# Redesigning a minibinder against a Eubacteriaceae phosphoesterase

The target is a phosphoesterase from Eubacteriaceae.

Target sequence: MASMKRIGVVSDSHGNIMNLQNAVLAMGEVDAIFHLGDYVRDAKKINVWSKVPVYWIRGNCDMGDSEGVELAKIKIAGKTIMACHGHLFGVKQDLAPLLCRGMEEKVDAVLFGHTHHTFIGEEEGILLLNPGALIGGHYSDAPSYAIVTIDRDEIAGEIHSLNQ

Starting binder: RKMTYDELAEAGNKALEEVEKNLSPDDDWLQLPDAKEDGVTIWIYVLRGNKWELVLEVYKKKENQ

Co-folded model of the target and the binder:
């Protein structure tokens, strides 16, 4: 247990600060949080509720924001994770470009958003994970977040709905 | 024009190669590009003890039209 790392993953809050707060509180103890964009300005509020490191990814709706990054990589507990919003890889149409990029980068996982739909799958030894969106409403299923767990031997993801 | 994901990834990977010369396979690191008005800055941090230590900062200017 002490060697396991937990990373919280949220995306596409689109100004729904209530759902963002609820997701941060519901995920419990984590070692870091990634917000995958839309909007970075929402992600900046996470430290009000959690003292862990927070990493902000710029989404397609964040083009005027000078903060946040468009692509991040982290190596932690022996695993490498690439995080992006996904819009420049065409993830609404096809995940193959994103998967190919993950293979070129030799990562163990790729985190993405943009589609407002959850996704978890593994191809070519790479975990592909979309935590879904926090915006809510009729264009999305229940607001959701993800937990990525990492121990020495494997990396895994879990999707959690806020309405469960 | 703005940088593509390929250009950002290439810049970050090049910066990482420089840092990795002095790392063990067990070292944790974090790579962050940060967009600026005229380019991108790549930061590389390495976890030392319980703190992220900045070990490399490199600037990549956007290509001129």
């Amino acid at each position: 247990m002490a060697s396991m790392k937990r990373i919280g993953v949220v995306s596409d809050s689109h100004g729904n600060i209530m759902n963002l707060q609820n997701a941060v509180l519901a995920m419990g103890e984590v070692d870091a949080i990634f917000h995958l964009g839309d909007y970075v300005r929402d992600a900046k509020k996470i430290n009000v509720w959690s003292k862990v490191p927070v990493y902000w990814i710029r989404g397609n709706c964040d083009m005027g924001d000078s903060e946040g990054v468009e692509l991040a990589k982290i190596k932690i507990a022996g695993k490498t994770i690439m995080a992006c919003h996904g819009h420049l890889f065409g993830v609404k149409q096809d995940l193959a470009p994103l998967l190919c990029r993950g293979m070129e980068e030799k990562v163990d996982a790729v985190l993405f958003g943009h589609t407002h739909h959850t996704f978890i799958g593994e191809e070519e030894g790479i975990l592909l994970l979309n935590p879904g969106a926090l915006i809510g409403g009729h264009y999305s299923d229940a607001p959701s977040y993800a937990i990525v767990t990492i121990d020495r031997d494997e990396i895994a993801g879990e999707i959690h709905s806020l309405n469960q | 024009r703005k940088m593509t994901y390929d250009e950002l990834a290439e810049a970050g990977n090049k910066a990482l190669e420089e840092v990795e010369k002095n790392l063990s396979p067990d070292d944790d690191w974090l790579q962050l590009p940060d967009a600026k008005e005229d380019g991108v800055t790549i930061w590389i941090y390495v976890l030392r003890g319980n703190k992220w230590e900045l070990v490399l900062e490199v600037y990549k200017k956007k290509e001129n039209q």

Every structure and binding outcome here is a prediction from a modelled interface, not a measurement.

## D6S/Q31R

The binder's D6, in its first helix, forms a salt bridge with the target's R101. Q31, in its first strand, pairs backbone to backbone with the target's K73.

Changing both is predicted to diminish binding, and the variant cannot be placed reliably on the target. Serine gives up the negative charge, while arginine may bring a positive one near K73. Either could be responsible.

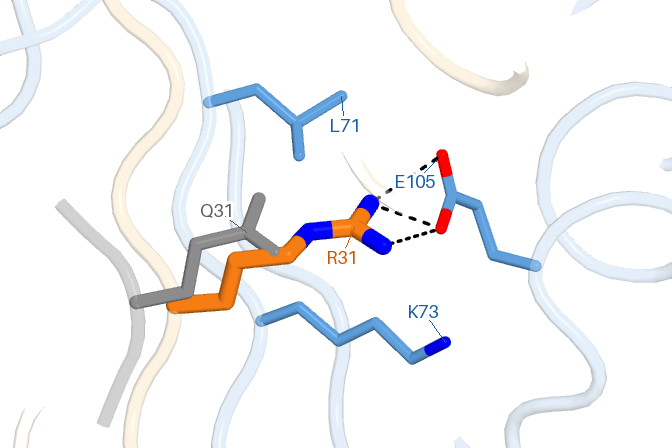
Q31R with the target's L71, K73 and E105; in close-ups, the old side chain is gray, the new one orange and target residues blue. Dashes in these pictures mark polar contacts in a single prediction; the text counts only contacts that most of the models share.

## E10Q/A35K

The binder's helical E10 has no consistent partner, and A35, in the first strand, only grazes the target's R58.

This variant comes out behind the starting design in the prediction, with an uncertain binding position. Lysine might repel R58, but its effect cannot be separated from that of neutralizing E10.

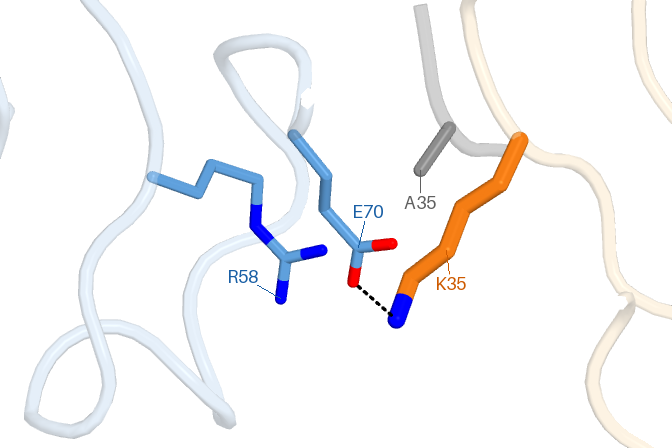
A35K with the target's R58 and E70.

## L30D

L30, in the binder's first strand, rests against the target's Y55 and I74.

With aspartate here, the binder is predicted to bind more weakly and finds no convincing placement. A short, charged side chain is probably a poor substitute for leucine on this nonpolar patch.

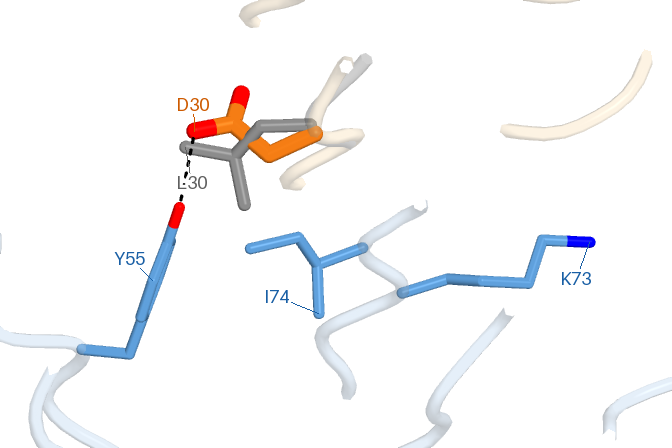
L30D with the target's Y55, K73 and I74.

## D27E/L30W

This variant lengthens the binder's D27, a loop residue that brushes the target's K75, and enlarges L30, which lies against the target's Y55 and I74.

It underperforms in silico, again without a trustworthy placement. Tryptophan is hydrophobic but may be too bulky for the site, although D27E could also contribute. The starting design remains the best so far.

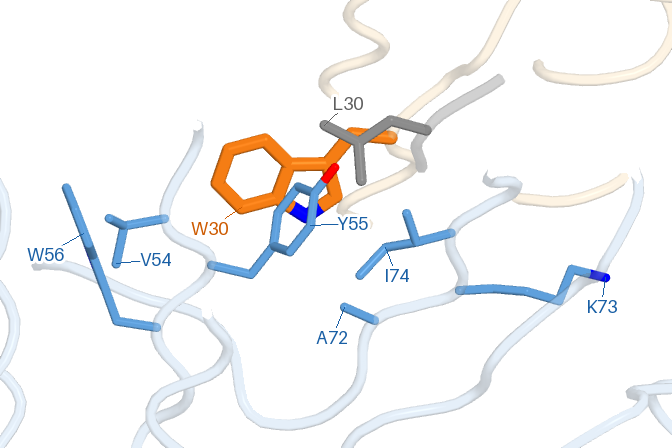
L30W with the target's V54, Y55, W56, A72, K73 and I74.

## P33I

P33 sits in the binder's first strand, touching the target's L71.

Isoleucine is predicted to boost binding by a large margin, making this the best design so far. I33 keeps the L71 contact and adds backbone hydrogen bonds with the target's E70 and L71. Nearby, the binder's L32 reaches the target's A72, and the backbone of binder A35 bonds to target R58. The costs appear modest: binder Y5 loses its hydrogen bond to E70, and binder K36 approaches the like-charged R58.

Proline has no backbone NH to donate, so replacing it probably lets the two strands pair further. Isoleucine's branched side chain also suits a strand.

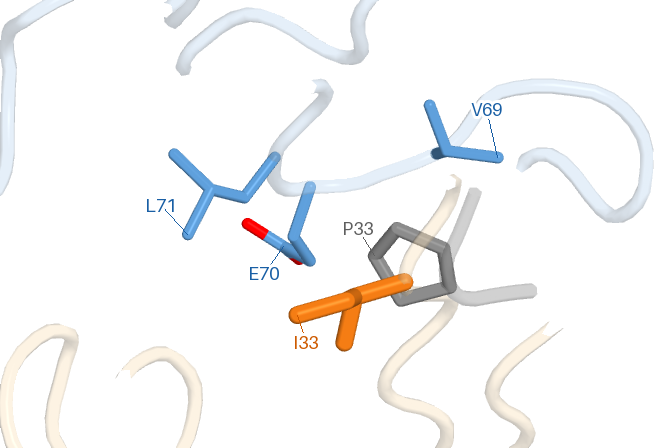
P33I with the target's V69, E70 and L71.

## W29D/W43Y

The binder's W29 lies across the target's K73, I74, K75 and T80 and pairs with the backbone of K75. W43, in the binder's second strand, just reaches the target's V69.

The variant is predicted to bind far worse than the best design so far. D29 keeps the backbone pairing but loses the packing, and Y43 makes no lasting contact. Losing the broad indole ring is the likelier cause, though it is not isolated. Lysines have long nonpolar stems, so an aromatic neighbor can suit them better than an opposite charge.

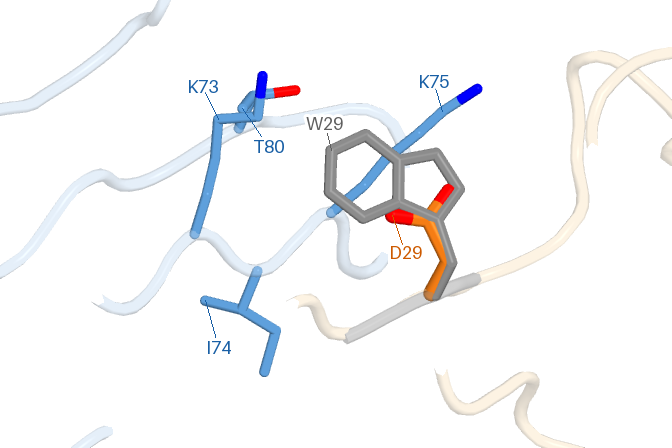
W29D with the target's K73, I74, K75 and T80.

## Y5L/A9F

Both positions lie in the binder's first helix. Y5 contacts the target's L88 and F89, while the small A9 touches the target's R101.

Together, the substitutions are predicted to bind more tightly, and both are carried forward. L5 retains the L88 and F89 contacts, and F9 spreads across the target's L71, M82, F89, R101 and E105. The ring plausibly fills space that alanine left empty, though the gain belongs to the pair. It comes despite the binder's W29 losing touch with the target's T80.

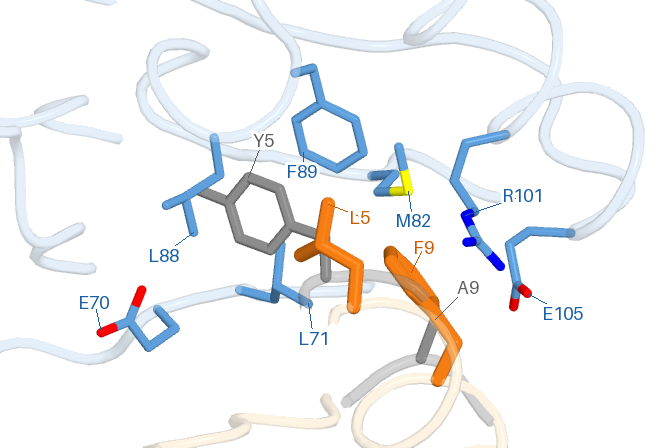
Y5L/A9F with the target's E70, L71, M82, L88, F89, R101 and E105.

## D28E

In the binder's first strand, D28 leans on the target's K75 and I76 and hydrogen-bonds to the backbone of A77.

Predicted binding is essentially unchanged, so D28 stays. Glutamate keeps the I76 contact and the A77 bond but lets go of K75. Either acid seems able to do the main job here.

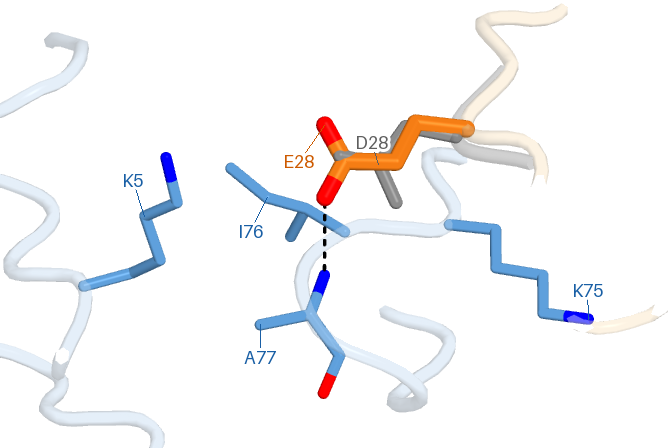
D28E with the target's K5, K75, I76 and A77.

## K2R

K2, in the loop at the binder's N terminus, forms a salt bridge with the target's E70.

The variant comes out level in the prediction and is not kept. Arginine makes no consistent target contact, which suggests that the salt bridge contributes little.

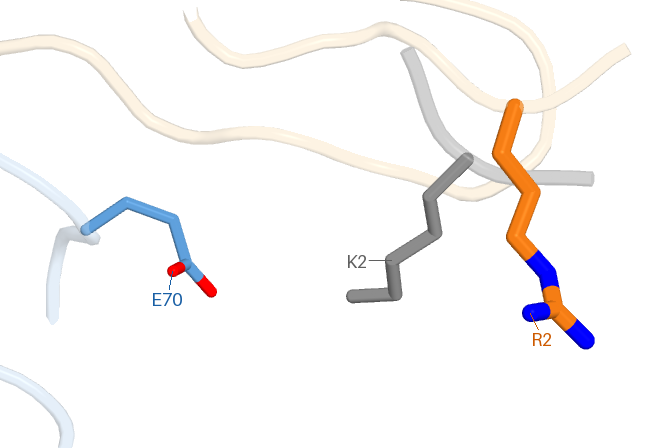
K2R with the target's E70.

## N13Q/L30E

The binder's helical N13 hydrogen-bonds to the target's K73 and E105, while L30 covers the target's Y55 and I74.

This pair is predicted to bind worse than the best design so far. Q13 loses the hydrogen bonds, perhaps because it is too long for their geometry. E30 still touches Y55 and I74 and even hydrogen-bonds to Y55, but the binder's W52 loses its contacts with both. A charge on this patch may again be costly, though N13Q could share the blame.

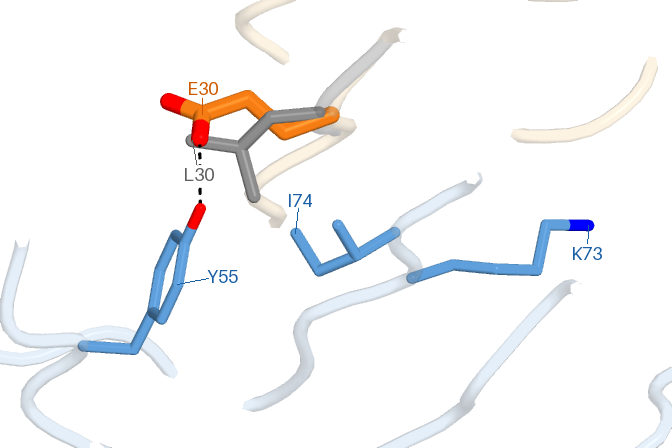
L30E with the target's Y55, K73 and I74.

## D6K/L8F/W29I

In the binder's helix, D6 bridges to the target's R101 and L8 touches the target's L71. In its first strand, W29 lies over the target's K73, I74 and K75.

The combination underperforms in silico. K6 replaces the salt bridge with a glancing contact between like charges, F8 still touches L71, and I29 retains only the backbone pairing. The charge reversal and the lost ring are both plausible causes. Like aspartate, isoleucine fails to reproduce tryptophan's packing.

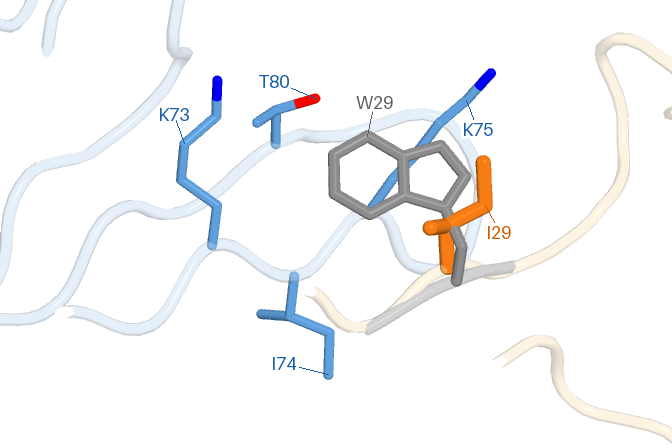
W29I with the target's K73, I74, K75 and T80.

## A35P

The binder's A35 now rests against the target's E70.

Proline makes little difference to predicted binding, and alanine stays. P35 keeps the E70 contact. Unlike position 33, this site lies beyond the main run of strand pairing, which may explain why it tolerates proline.

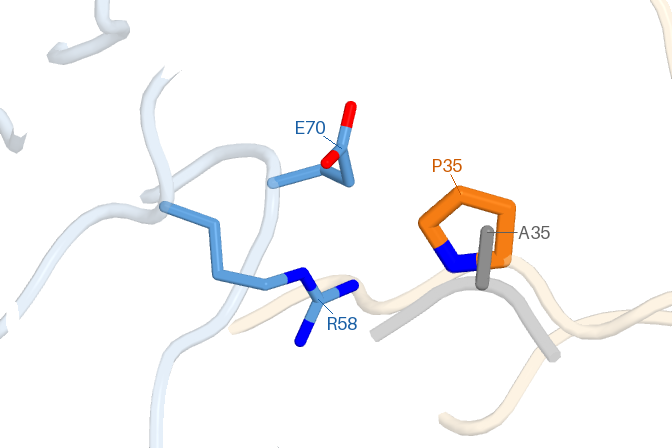
A35P with the target's R58 and E70.

## L5M/L8F/F9Y

On the binder's helix, L5 meets the target's L88 and F89, L8 meets L71, and F9 spans the target patch from L71 and M82 to F89, R101 and E105.

The variant is predicted to bind about equally well and is not adopted. M5 keeps leucine's partners, F8 additionally reaches the target's E70, and Y9 loses only M82. This face appears to accept similar bulky side chains, although opposing effects could be cancelling.

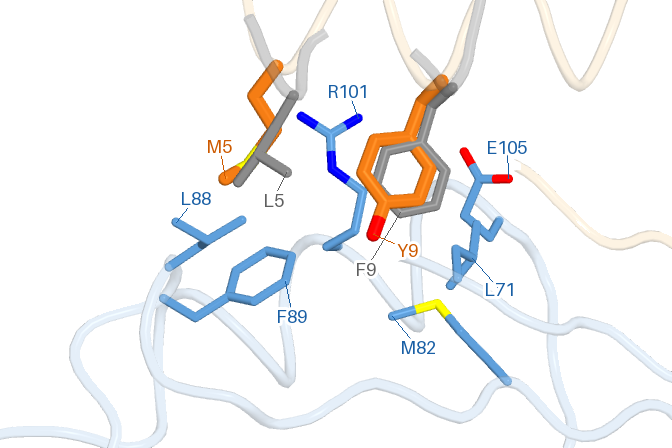
F9Y and L5M with the target's L71, M82, L88, F89, R101 and E105.

## K2R/W43A/W52F

The binder's K2 bridges to the target's E70, and W43 grazes the target's V69. W52, in the binder's third strand, hydrogen-bonds to the target's Y55 and touches I74.

This variant comes out ahead in the prediction and becomes the best design so far. R2 only skims E70, A43 has no regular partner, and F52 keeps I74 but loses the Y55 bond. The backbone of the binder's A35 gains a hydrogen bond to E70.

These contacts do not readily explain the gain. Since K2R alone was neutral, removing one or both tryptophans may help the binder settle against the target.

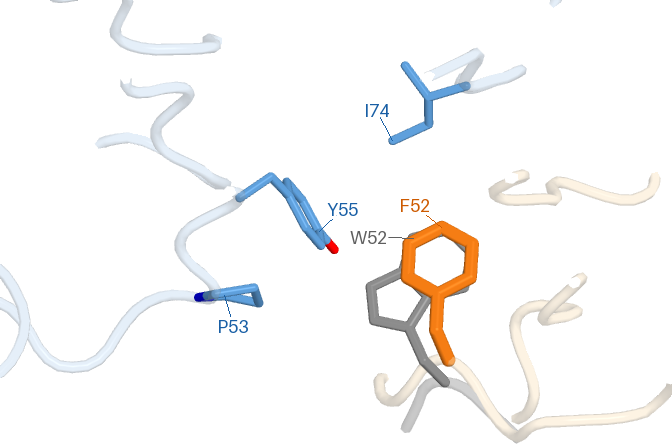
W52F with the target's P53, Y55 and I74.

## L5E/I33H

The binder's L5 sits against the target's L88 and F89. I33 pairs with the backbone of the target's E70 and L71 and also nestles against L71.

Replacing both is predicted to diminish binding. E5 gains a salt bridge with the target's R101 and keeps F89, but loses L88. H33 preserves isoleucine's contacts. The new salt bridge may not repay the cost of putting a charge on a hydrophobic patch, and histidine may also suit L71 less well.

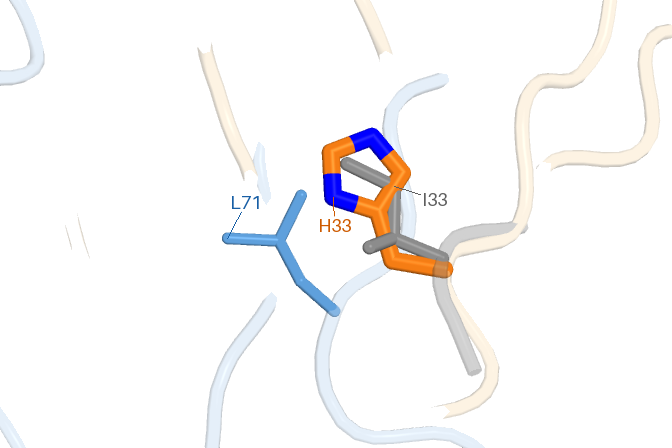
I33H with the target's L71.

## F52L

F52, in the binder's third strand, contacts the target's I74.

Leucine performs about the same in silico, so F52 stays. L52 leaves I74 and only brushes the target's Y55, while the binder's L47 picks up an I74 contact, possibly compensating.

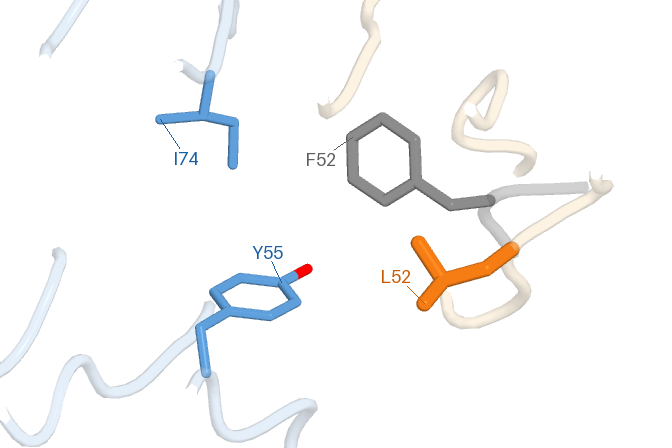
F52L with the target's Y55 and I74.

## The final design

The best design overall carries K2R/Y5L/A9F/P33I/W43A/W52F. It is predicted to bind far more tightly than the starting design, with a confidently modelled interface.

Final binder: RRMTLDELFEAGNKALEEVEKNLSPDDDWLQLIDAKEDGVTIAIYVLRGNKFELVLEVYKKKENQ

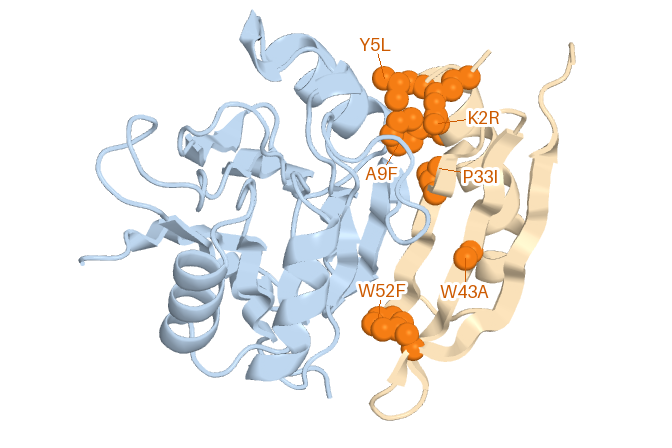
The final complex, with the target pale blue, the binder pale orange and side chains that differ from the start as orange spheres.

## What this target wants from a binder

Above all, the predictions favor a binder strand that pairs with the target's E70 to K75 through binder positions 29, 31 and 33. Position 33 benefits from a free backbone NH, with isoleucine the best residue tried. They also favor tryptophan at 29, lying over the target's K73 to K75, and leucine at 30, against the target's Y55 and I74. Either acid serves at 28.

On the binder's helix, they favor leucine or methionine at 5, facing the target's L88 and F89, and an aromatic ring at 9, between the target's L71, F89 and R101. The binder's D6 and N13 look worth keeping for their polar bonds, although neither was changed alone. Binder positions 2 and 52 are more forgiving, and neither 43 nor 52 needs tryptophan.

The predictions argue against proline at binder position 33 and aspartate at 30. On the weaker evidence of combined substitutions, they also discourage a smaller residue at 29, glutamate or tryptophan at 30, glutamate at 5, and added positive charge near the target's R58, K73 or R101.